# Reading a nanobody interface on a Leptospira repeat protein

The surface covered by the binder is a stretch of helices and connecting loops on a tetratricopeptide repeat protein from Leptospira. It mixes aliphatic and aromatic side chains with polar and charged ones. The binder is a 118-residue nanobody, whose variable loops are called CDR1, CDR2 and CDR3.

Target sequence: MFRIAEEAYKDRRFYKAAESLRNFLVLYPGNSKKNRVLSLLKDCFLKLDRPEKALEVSLDLYKMEPTGEFGLESYLEAGRLLAKMGEIDQAKQIFSSICRQSYSRAMAEKAALEFSGIDLLSDGEESSPEGESCREK

Starting nanobody: EVQLVESGGGLVQPGGSLRLSCTASGMTSSDNAMGWYRQAPGNQRELAATITSEGNTNYADSVKGRFTISRDKNTVYLQMNSLKPEDTAVYYCHLAEIPSLLDPEFYWGQGTQVTVSS

In silico complex, binder last:
């Protein structure tokens, strides 16, 4: 089943790939490939221009490893997706949360850049009324 | 109020073993991760091991194969085998509650000293 989804993905049949990956998650909920399945499912939804579905998957990936860099990368992607969808305040909340988790300097720096980038895109007068850093809540 | 009660630290020789335990009380979310981070003098606090409420584990590369994390409801255990001098650190129990994926809450224990001395 996972190989069927991978072949469909390689053939750019993203809807079929996503369907197969969802069926895999239902049939094998504790399988060791769960991270790979969810990652590929997220990519399928991005290819299908379904950012709301990709967001759901990104949050599921974060929930699986909320203290690891893989999970934090997925949470960062969730913030990027929210920003792309126009949910700026929610995106800032996510980037701020990652930034305050100083246990990964690399992830904190990525989140700080994303946080600052949103302020620049949101117009200087409204983007940061407090002049807040990503470490402030 | 969330409280984390730690036990099990101490002094051991290289190659020795210790078992840490931590019990969380006052939790408000069934979606969470518990485990340990550690901090040696002059270093940043770093991941040692965590386990989610669903049983997903995460280990630092430096402890894989030597440390085993397990969990029984709100109590988490870290079995530390084949201890090395570089494992010497204060080990902090950690709880990440995820009541909303947009605003997780993080809690820390007081820390317990683990010393591996030749």
């Amino acid at each position: 089943m996972f190989r069927i989804a991978e072949e469909a993905y390689k053939d750019r049949r993203f809807y079929k790939a996503a369907e197969s990956l969802r069926n895999f998650l239902v049939l094998y909920p504790g399988n060791s490939k769960k991270n790979r399945v969810l990652s590929l499912l997220k990519d399928c939804f991005l290819k299908l221009d379904r950012p709301e579905k990709a967001l759901e998957v990104s949050l599921d990936l974060y929930k699986m490893e909320p203290t690891g860099e893989f999970g934090l990368e997925s949470y960062l992607e969730a913030g990027r997706l929210l920003a792309k969808m126009g949910e700026i305040d929610q995106a800032k909340q996510i980037f701020s949360s990652i930034c305050r988790q100083s246990y990964s300097r690399a992830m904190a720096e990525k989140a700080a850049l994303e946080f600052s980038g949103i302020d620049l895109l949101s117009d200087g007068e409204e983007s940061s009324p407090e002049g807040e850093s990503c470490r402030e809540k | 109020e969330v409280q984390l009660v730690e036990s099990g630290g101490g002094l051991v020789q290289p190659g020795g073993s210790l078992r840490l335990s931590c019990t969380a009380s006052g939790m408000t979310s069934s979606d969470n991760a518990m485990g340990w981070y550690r901090q040696a003098p002059g270093n940043q606090r770093e991941l040692a091991a965590t386990i989610t409420s669903e049983g997903n584990t995460n280990y630092a590369d430096s402890v894989k194969g030597r440390f085993t994390i397990s969990r029984d409801k709100n109590t988490v255990y870290l079995q530390m085998n084949s201890l090395k001098p570089e494992d010497t650190a204060v080990y902090y129990c950690h709880l990440a509650e995820i009541p909303s994926l947009l605003d997780p809450e993080f809690y820390w224990g007081q820390g317990t000293q683990v010393t591996v001395s030749s």

Residues are numbered sequentially along each chain, without an antibody numbering scheme. Every structure and binding outcome here is computed, and none is measured. Each variant is made from the template, the best design up to that point, and compared with it.

## N58Y

The predicted effect of N58Y on binding is unfavorable. The original asparagine, in CDR2, only grazes target G68. With tyrosine the complex has no reliable modelled arrangement. A bulky ring may fit poorly beside this target loop, though so faint a contact explains little. The template keeps N58.

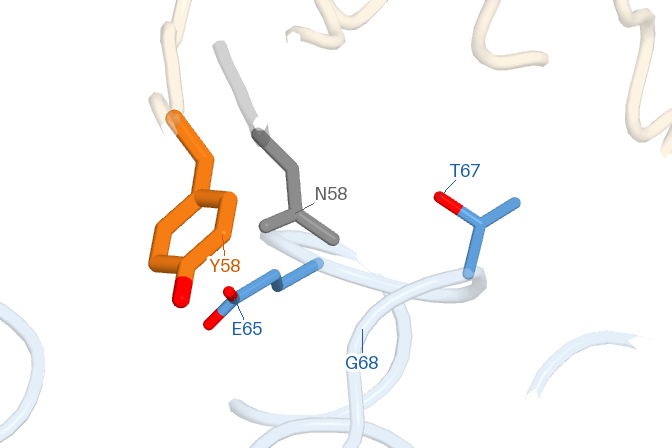
N58Y near target E65, T67 and G68, with the old side chain gray, the new one orange and target residues blue. In every panel, a dashed line is a polar contact in that particular model; the text goes by what most predictions agree on, which may be fewer bonds.

## L101G

L101G is classed as reducing predicted affinity. In CDR3, leucine rests against target L59 and Y62 while its backbone hydrogen-bonds to target Y75. The glycine variant cannot be placed with confidence. Removing the side chain probably sacrifices hydrophobic packing and loosens the loop, and leucine stays.

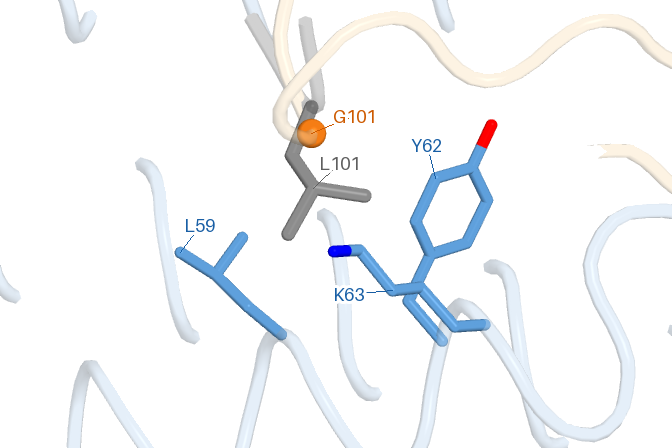
L101G beside target L59, Y62 and K63.

## D31N

Next to the template, the D31N variant is predicted to bind worse. The CDR1 aspartate lies against target K63 and forms a salt bridge with it. Asparagine has nearly the same shape but no charge, and its docking is uncertain, which suggests that the charge matters. D31 is retained.

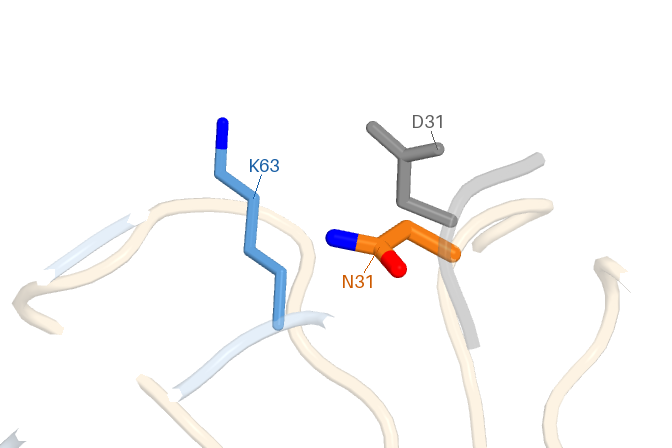
D31N beside target K63.

## I98Y, P104Q and F106R

With I98Y, P104Q and F106R together, predicted affinity is lost. All three lie in CDR3, where I98 contacts target P66, P104 contacts target S97, and F106 brushes target Y62, S97 and Q101. No dependable complex emerges. The swaps change bulk, backbone stiffness and charge at once, so none can be blamed alone, and none is kept.

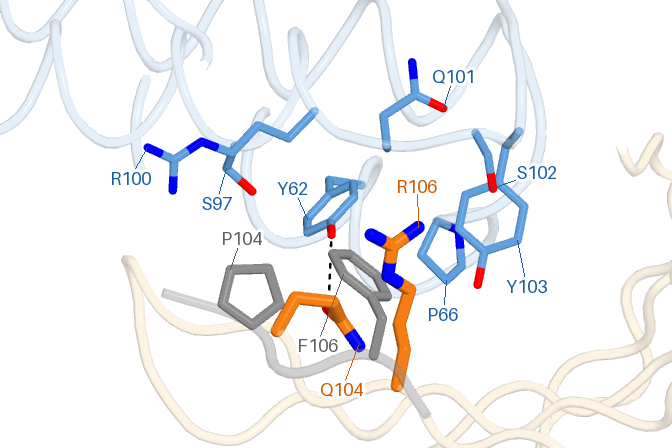
F106R and P104Q among target Y62, S97, Q101 and Y103.

## D31V

D31V has an unfavorable effect on modelled binding. Valine cannot replace the salt bridge to target K63, and the binder's position becomes uncertain. A polar and a nonpolar substitute both fall short, strengthening the inference that this site wants a negative charge. Aspartate stays.

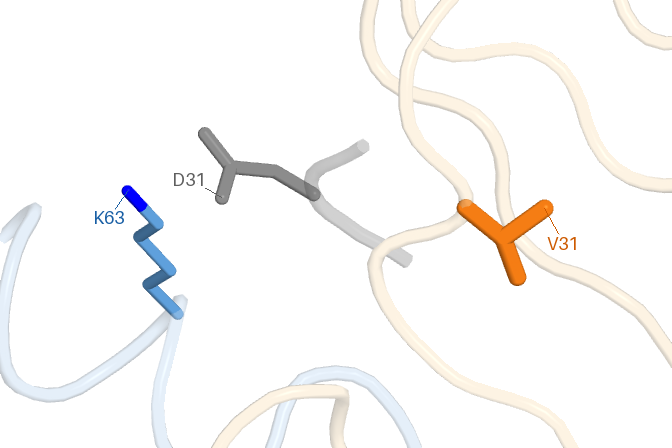
D31V beside target K63, with the variant laid onto the template's pose.

## L101K

L101K counts as affinity-reducing in the prediction. Leucine's packing against target L59 and Y62 gives way to a complex too uncertain to interpret. Lysine is long enough, but its positive charge probably suits neither that hydrophobic patch nor nearby target K63. The template is unchanged.

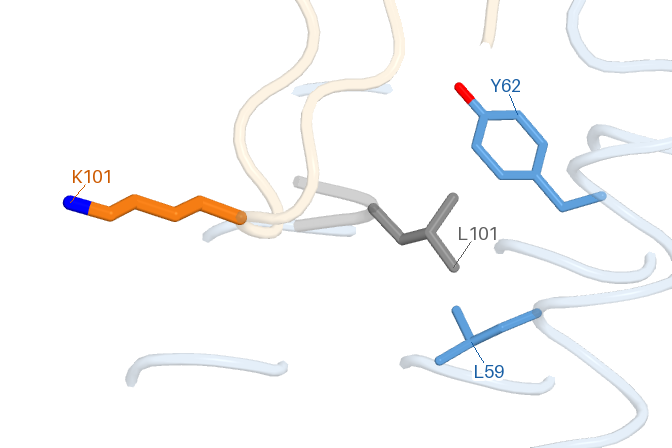
L101K beside target L59 and Y62, overlaid on the template's pose.

## H94N

The H94N variant is predicted to bind far better than the template. Histidine, at the base of CDR3, makes only marginal contact with target T67. Asparagine both packs against target Y103 and hydrogen-bonds to it, so the smaller amide seems better placed to engage that tyrosine. The gain comes even though binder E105 loses its salt bridge to target K137. This variant becomes the template.

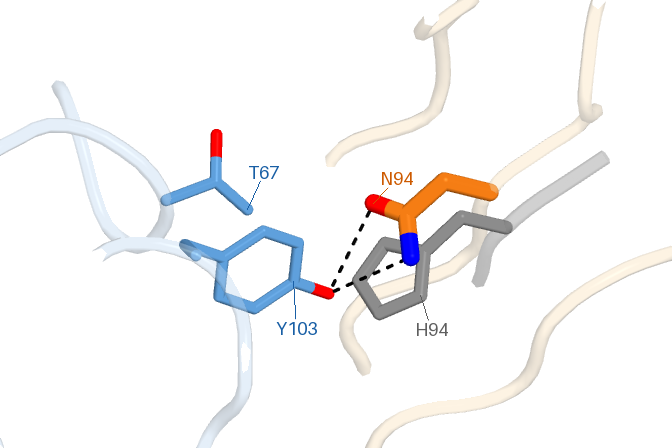
H94N with target T67 and Y103.

## F106L

As a result of F106L, much predicted affinity is lost. In the new template, the CDR3 phenylalanine packs against target Q101 and Y103. Leucine leaves no trustworthy binding arrangement. Since it is also hydrophobic, the likely loss is the broad, flat ring that lies against these residues. F106 remains.

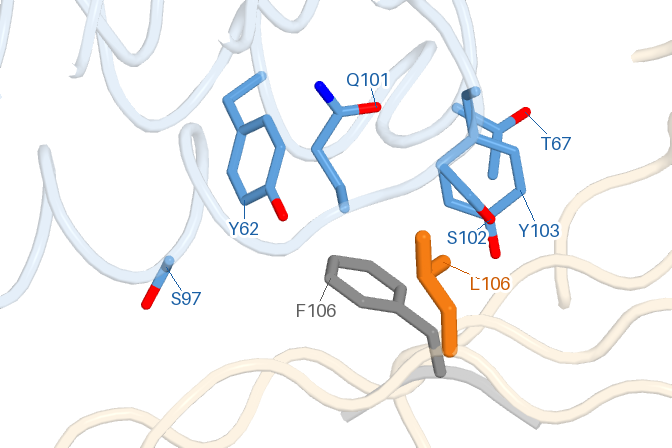
F106L near target Q101 and Y103, superimposed on the template's pose.

## L102V

The computed effect of L102V is unfavorable. This CDR3 leucine contacts target Q90, Q93 and I94, and its backbone hydrogen-bonds to Q93. Valine keeps the packing partners but drops the bond. Elsewhere, binder T52 meets target M64 and binder I98 meets target Y62, while binder L101 leaves target K63. The shorter side chain may seat the loop less well, and it is not adopted.

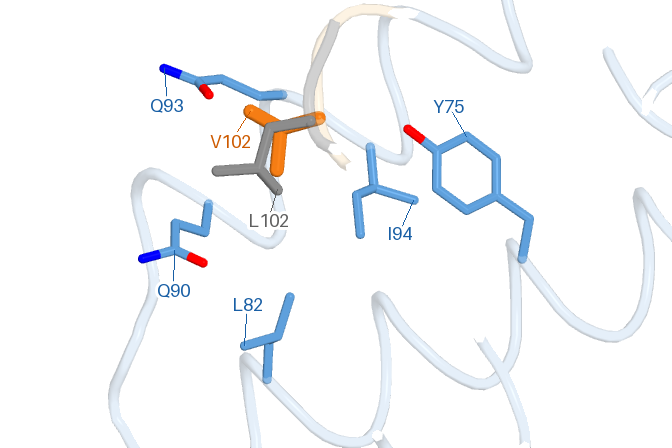
L102V among target Q90, Q93 and I94.

## L95R

L95R is classed as about neutral for predicted affinity. Leucine and arginine at this CDR3 position both have only a glancing contact with target Y103. Such a large chemical change probably matters little because the side chain contributes little to the interface. The template keeps leucine.

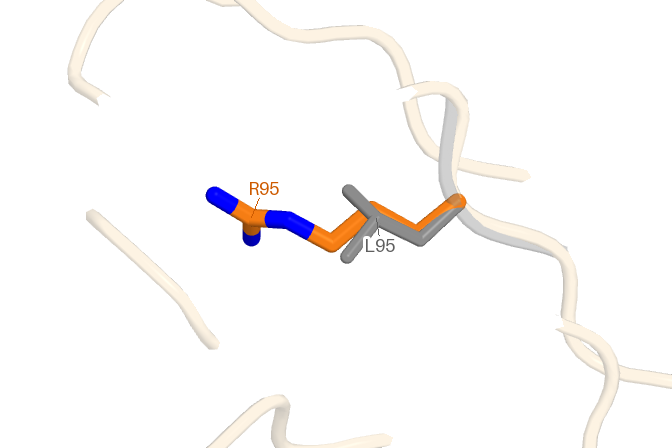
L95R, with no target residue close enough to be drawn.

## A33T, L101V and P104T

Carrying A33T, L101V and P104T, the variant is expected to bind far worse than the template. Binder A33, in CDR1, normally sits against target P66. Binder L101 contacts target L59 and K63 and bonds through its backbone to Y75, while binder P104 contacts target Y75 and S97. The variant's docking is unresolved. Three packing sites are disturbed together, so their shares are unknown, and all three swaps are dropped.

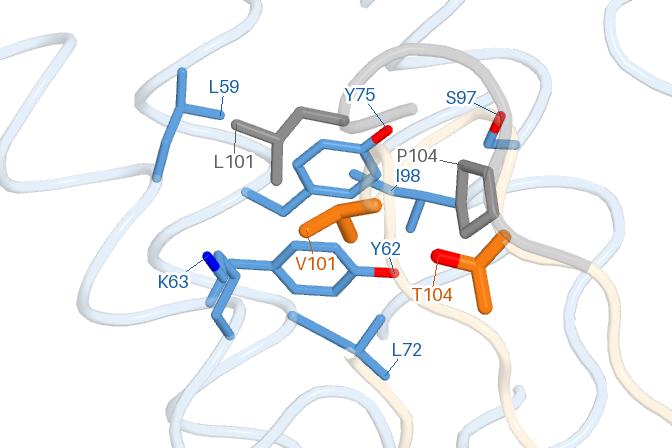
L101V and P104T near target L59, K63, Y75 and S97, laid onto the template's pose.

## L101I

Through L101I, predicted affinity is gained. Isoleucine preserves leucine's contacts with target L59 and K63 and the backbone hydrogen bond to Y75, and adds packing against target Y62. Unlike glycine, lysine or valine, it keeps leucine's size and hydrophobicity, and its different branching seems to fit the patch more closely. I101 enters the template.

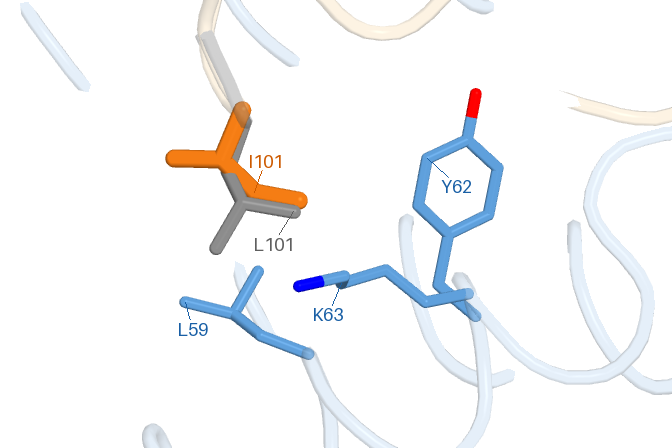
L101I against target L59, Y62 and K63.

## L102Q

The predicted effect of L102Q is unfavorable. Leucine packs against target Q90, Q93 and I94. Glutamine keeps the Q93 contact, hydrogen-bonds to Q90 and makes a backbone bond to target S97, but no longer packs on I94. New hydrogen bonds must compete with water, and here they apparently do not repay the lost hydrophobic contact. Leucine stays.

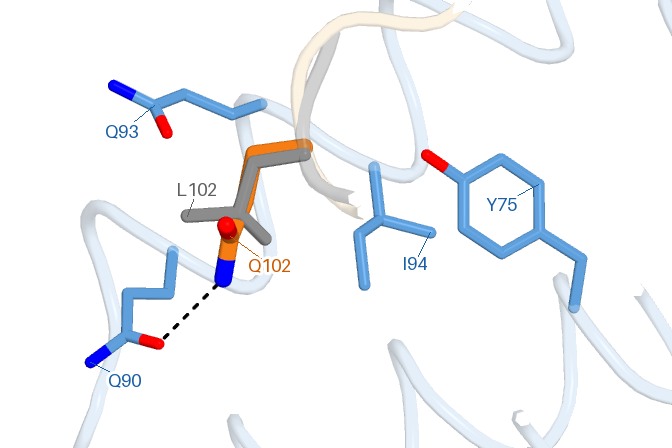
L102Q among target Q90, Q93 and I94.

## T50Y, D103F and P104F

The combination of T50Y, D103F and P104F is classed as sharply reducing predicted affinity. In the template, T50 of CDR2 skims target T67, D103 of CDR3 forms a salt bridge with target K137, and binder P104 rests on target Y75 and S97. With three added rings, no convincing complex forms in the prediction. Crowding, lost charge and a changed loop shape are all plausible causes. The template stands.

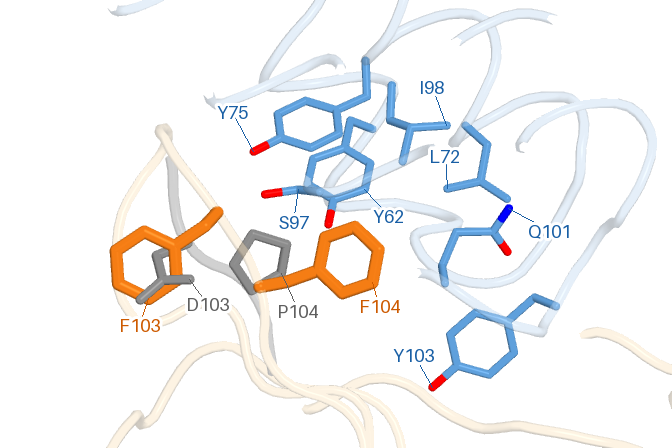
P104F and D103F near target Y62, Y75, S97 and Y103.

## N56Y, L102N and F106N

Next to the template, the variant with N56Y, L102N and F106N is modelled to bind far worse. N56, in CDR2, scarcely reaches target M64. Binder L102 covers target Q90, Q93 and I94, and binder F106 covers target Q101 and Y103. The variant cannot be positioned reliably. Making two hydrophobic contacts small and polar is a likely cause, consistent with the single swaps at those sites, but N56Y may contribute. None is carried forward.

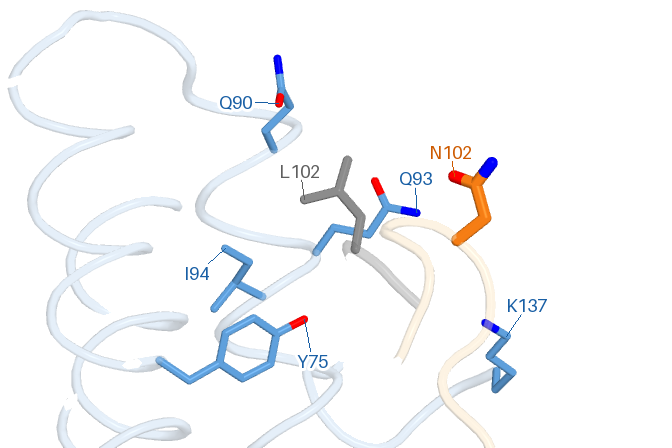
L102N near target Q90, Q93 and I94, overlaid on the template's pose.

## N58R, A96V and S100N

With N58R, A96V and S100N together, predicted affinity is gained. Binder N58 by now hydrogen-bonds to target E65. Arginine packs against that glutamate, forms a salt bridge with it and hydrogen-bonds to target T67, offering a flexible, positive side chain where the earlier tyrosine offered a neutral ring. In CDR3, A96 only grazes target T67 and Y103, whereas valine packs against target P66 and Y103. Neither serine nor asparagine at binder position 100 holds a steady contact.

Elsewhere, binder D103 gains a salt bridge to target R100, framework Y37 loses its bond to the backbone of target T67, and binder I98 leaves target P66. The arginine and valine contacts both look useful, but no variant separates their effects. All three swaps join the template.

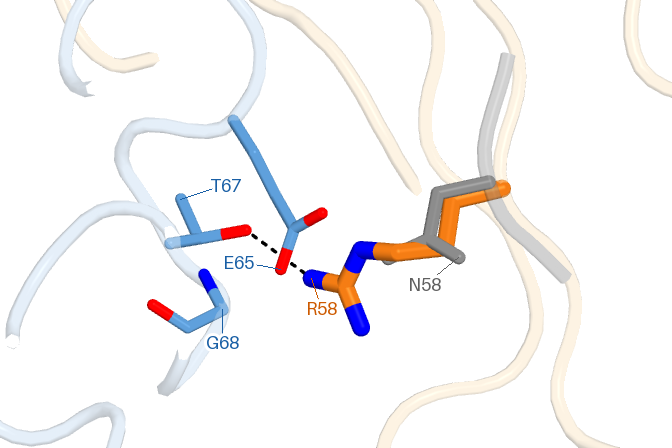
N58R with target E65, T67 and G68.

## L102Y

The computed effect of L102Y on binding is about nil. Tyrosine keeps leucine's packing against target Q90, Q93 and I94 and the backbone bond it now makes to S97, and also reaches target L82. The site evidently has room for a ring, though the contacts do not explain why the extra reach brings no gain. The template keeps leucine.

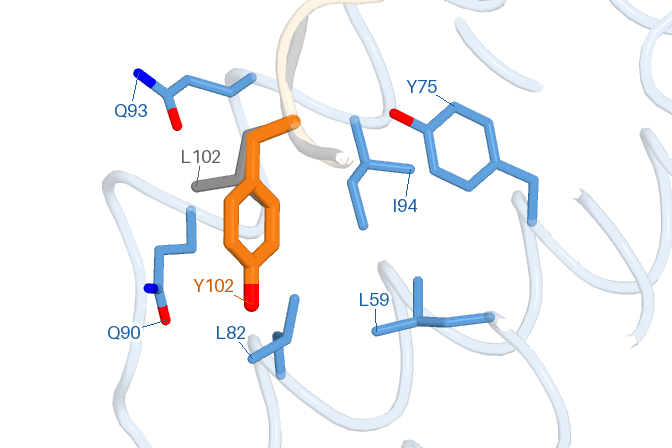
L102Y among target L82, Q90, Q93 and I94.

## T52W, L102A and D103Y

T52W, L102A and D103Y together are classed as greatly reducing predicted affinity. In CDR2, tryptophan turns threonine's faint contacts with target K63, M64 and P66 into packing against M64, E65 and P66. Alanine keeps the backbone bond to target S97 but gives up Q90, Q93 and I94. Tyrosine trades aspartate's salt bridges to target R100 and K137 for contact with Q93. The CDR3 losses plausibly outweigh the added packing, although no swap is isolated. The variant is set aside.

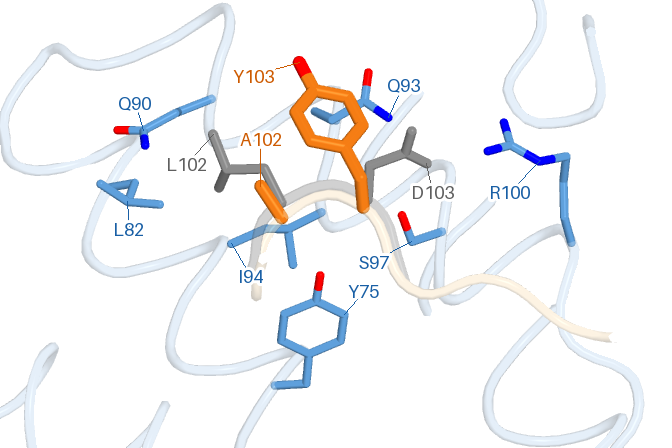
L102A and D103Y near target Q90, Q93, I94, S97 and R100.

## The final design

The best design overall carries N58R, H94N, A96V, S100N and L101I. It is predicted to bind far better than the starting nanobody, and its interface is modelled with confidence.

Final nanobody: EVQLVESGGGLVQPGGSLRLSCTASGMTSSDNAMGWYRQAPGNQRELAATITSEGNTRYADSVKGRFTISRDKNTVYLQMNSLKPEDTAVYYCNLVEIPNILDPEFYWGQGTQVTVSS

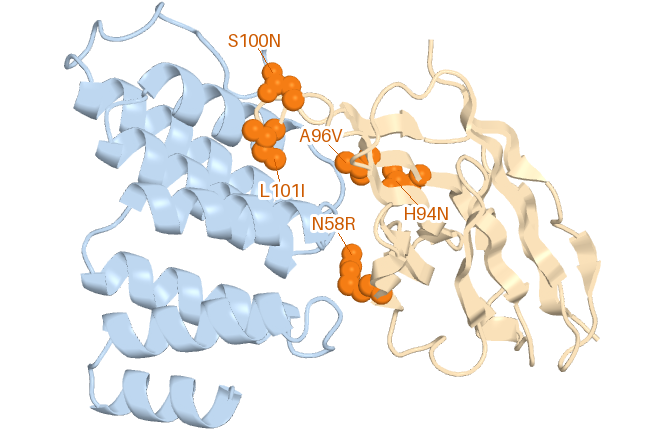
The final complex, with the target pale blue, the binder pale orange and the side chains that differ from the start as orange spheres.

## What this target wants from a binder

The predictions favor close packing around target Y103. An asparagine at binder position 94 hydrogen-bonds to it and gives the one large gain traced to a single swap, while binder V96, F106 and the framework residues Y37 and W108 pack against it. Position 106 appears to need its aromatic ring.

On the helices, the predictions favor isoleucine at binder position 101, against target L59, Y62 and K63. Position 102 does best with leucine or tyrosine, both large and hydrophobic enough to cover target I94. Binder P104 and A33 also pack against the target, but they are only changed in combinations, so their importance is less certain.

Around this packing, the predictions favor complementary charges: binder D31 for target K63, binder R58 for target E65, and binder D103 for target R100 and K137. Only the first is supported by single swaps that remove the charge. The changes to avoid, by these predictions, are neutralizing position 31, putting tyrosine at 58, using glycine or lysine at 101, placing a short side chain or a polar amide at 102, and removing the ring at 106.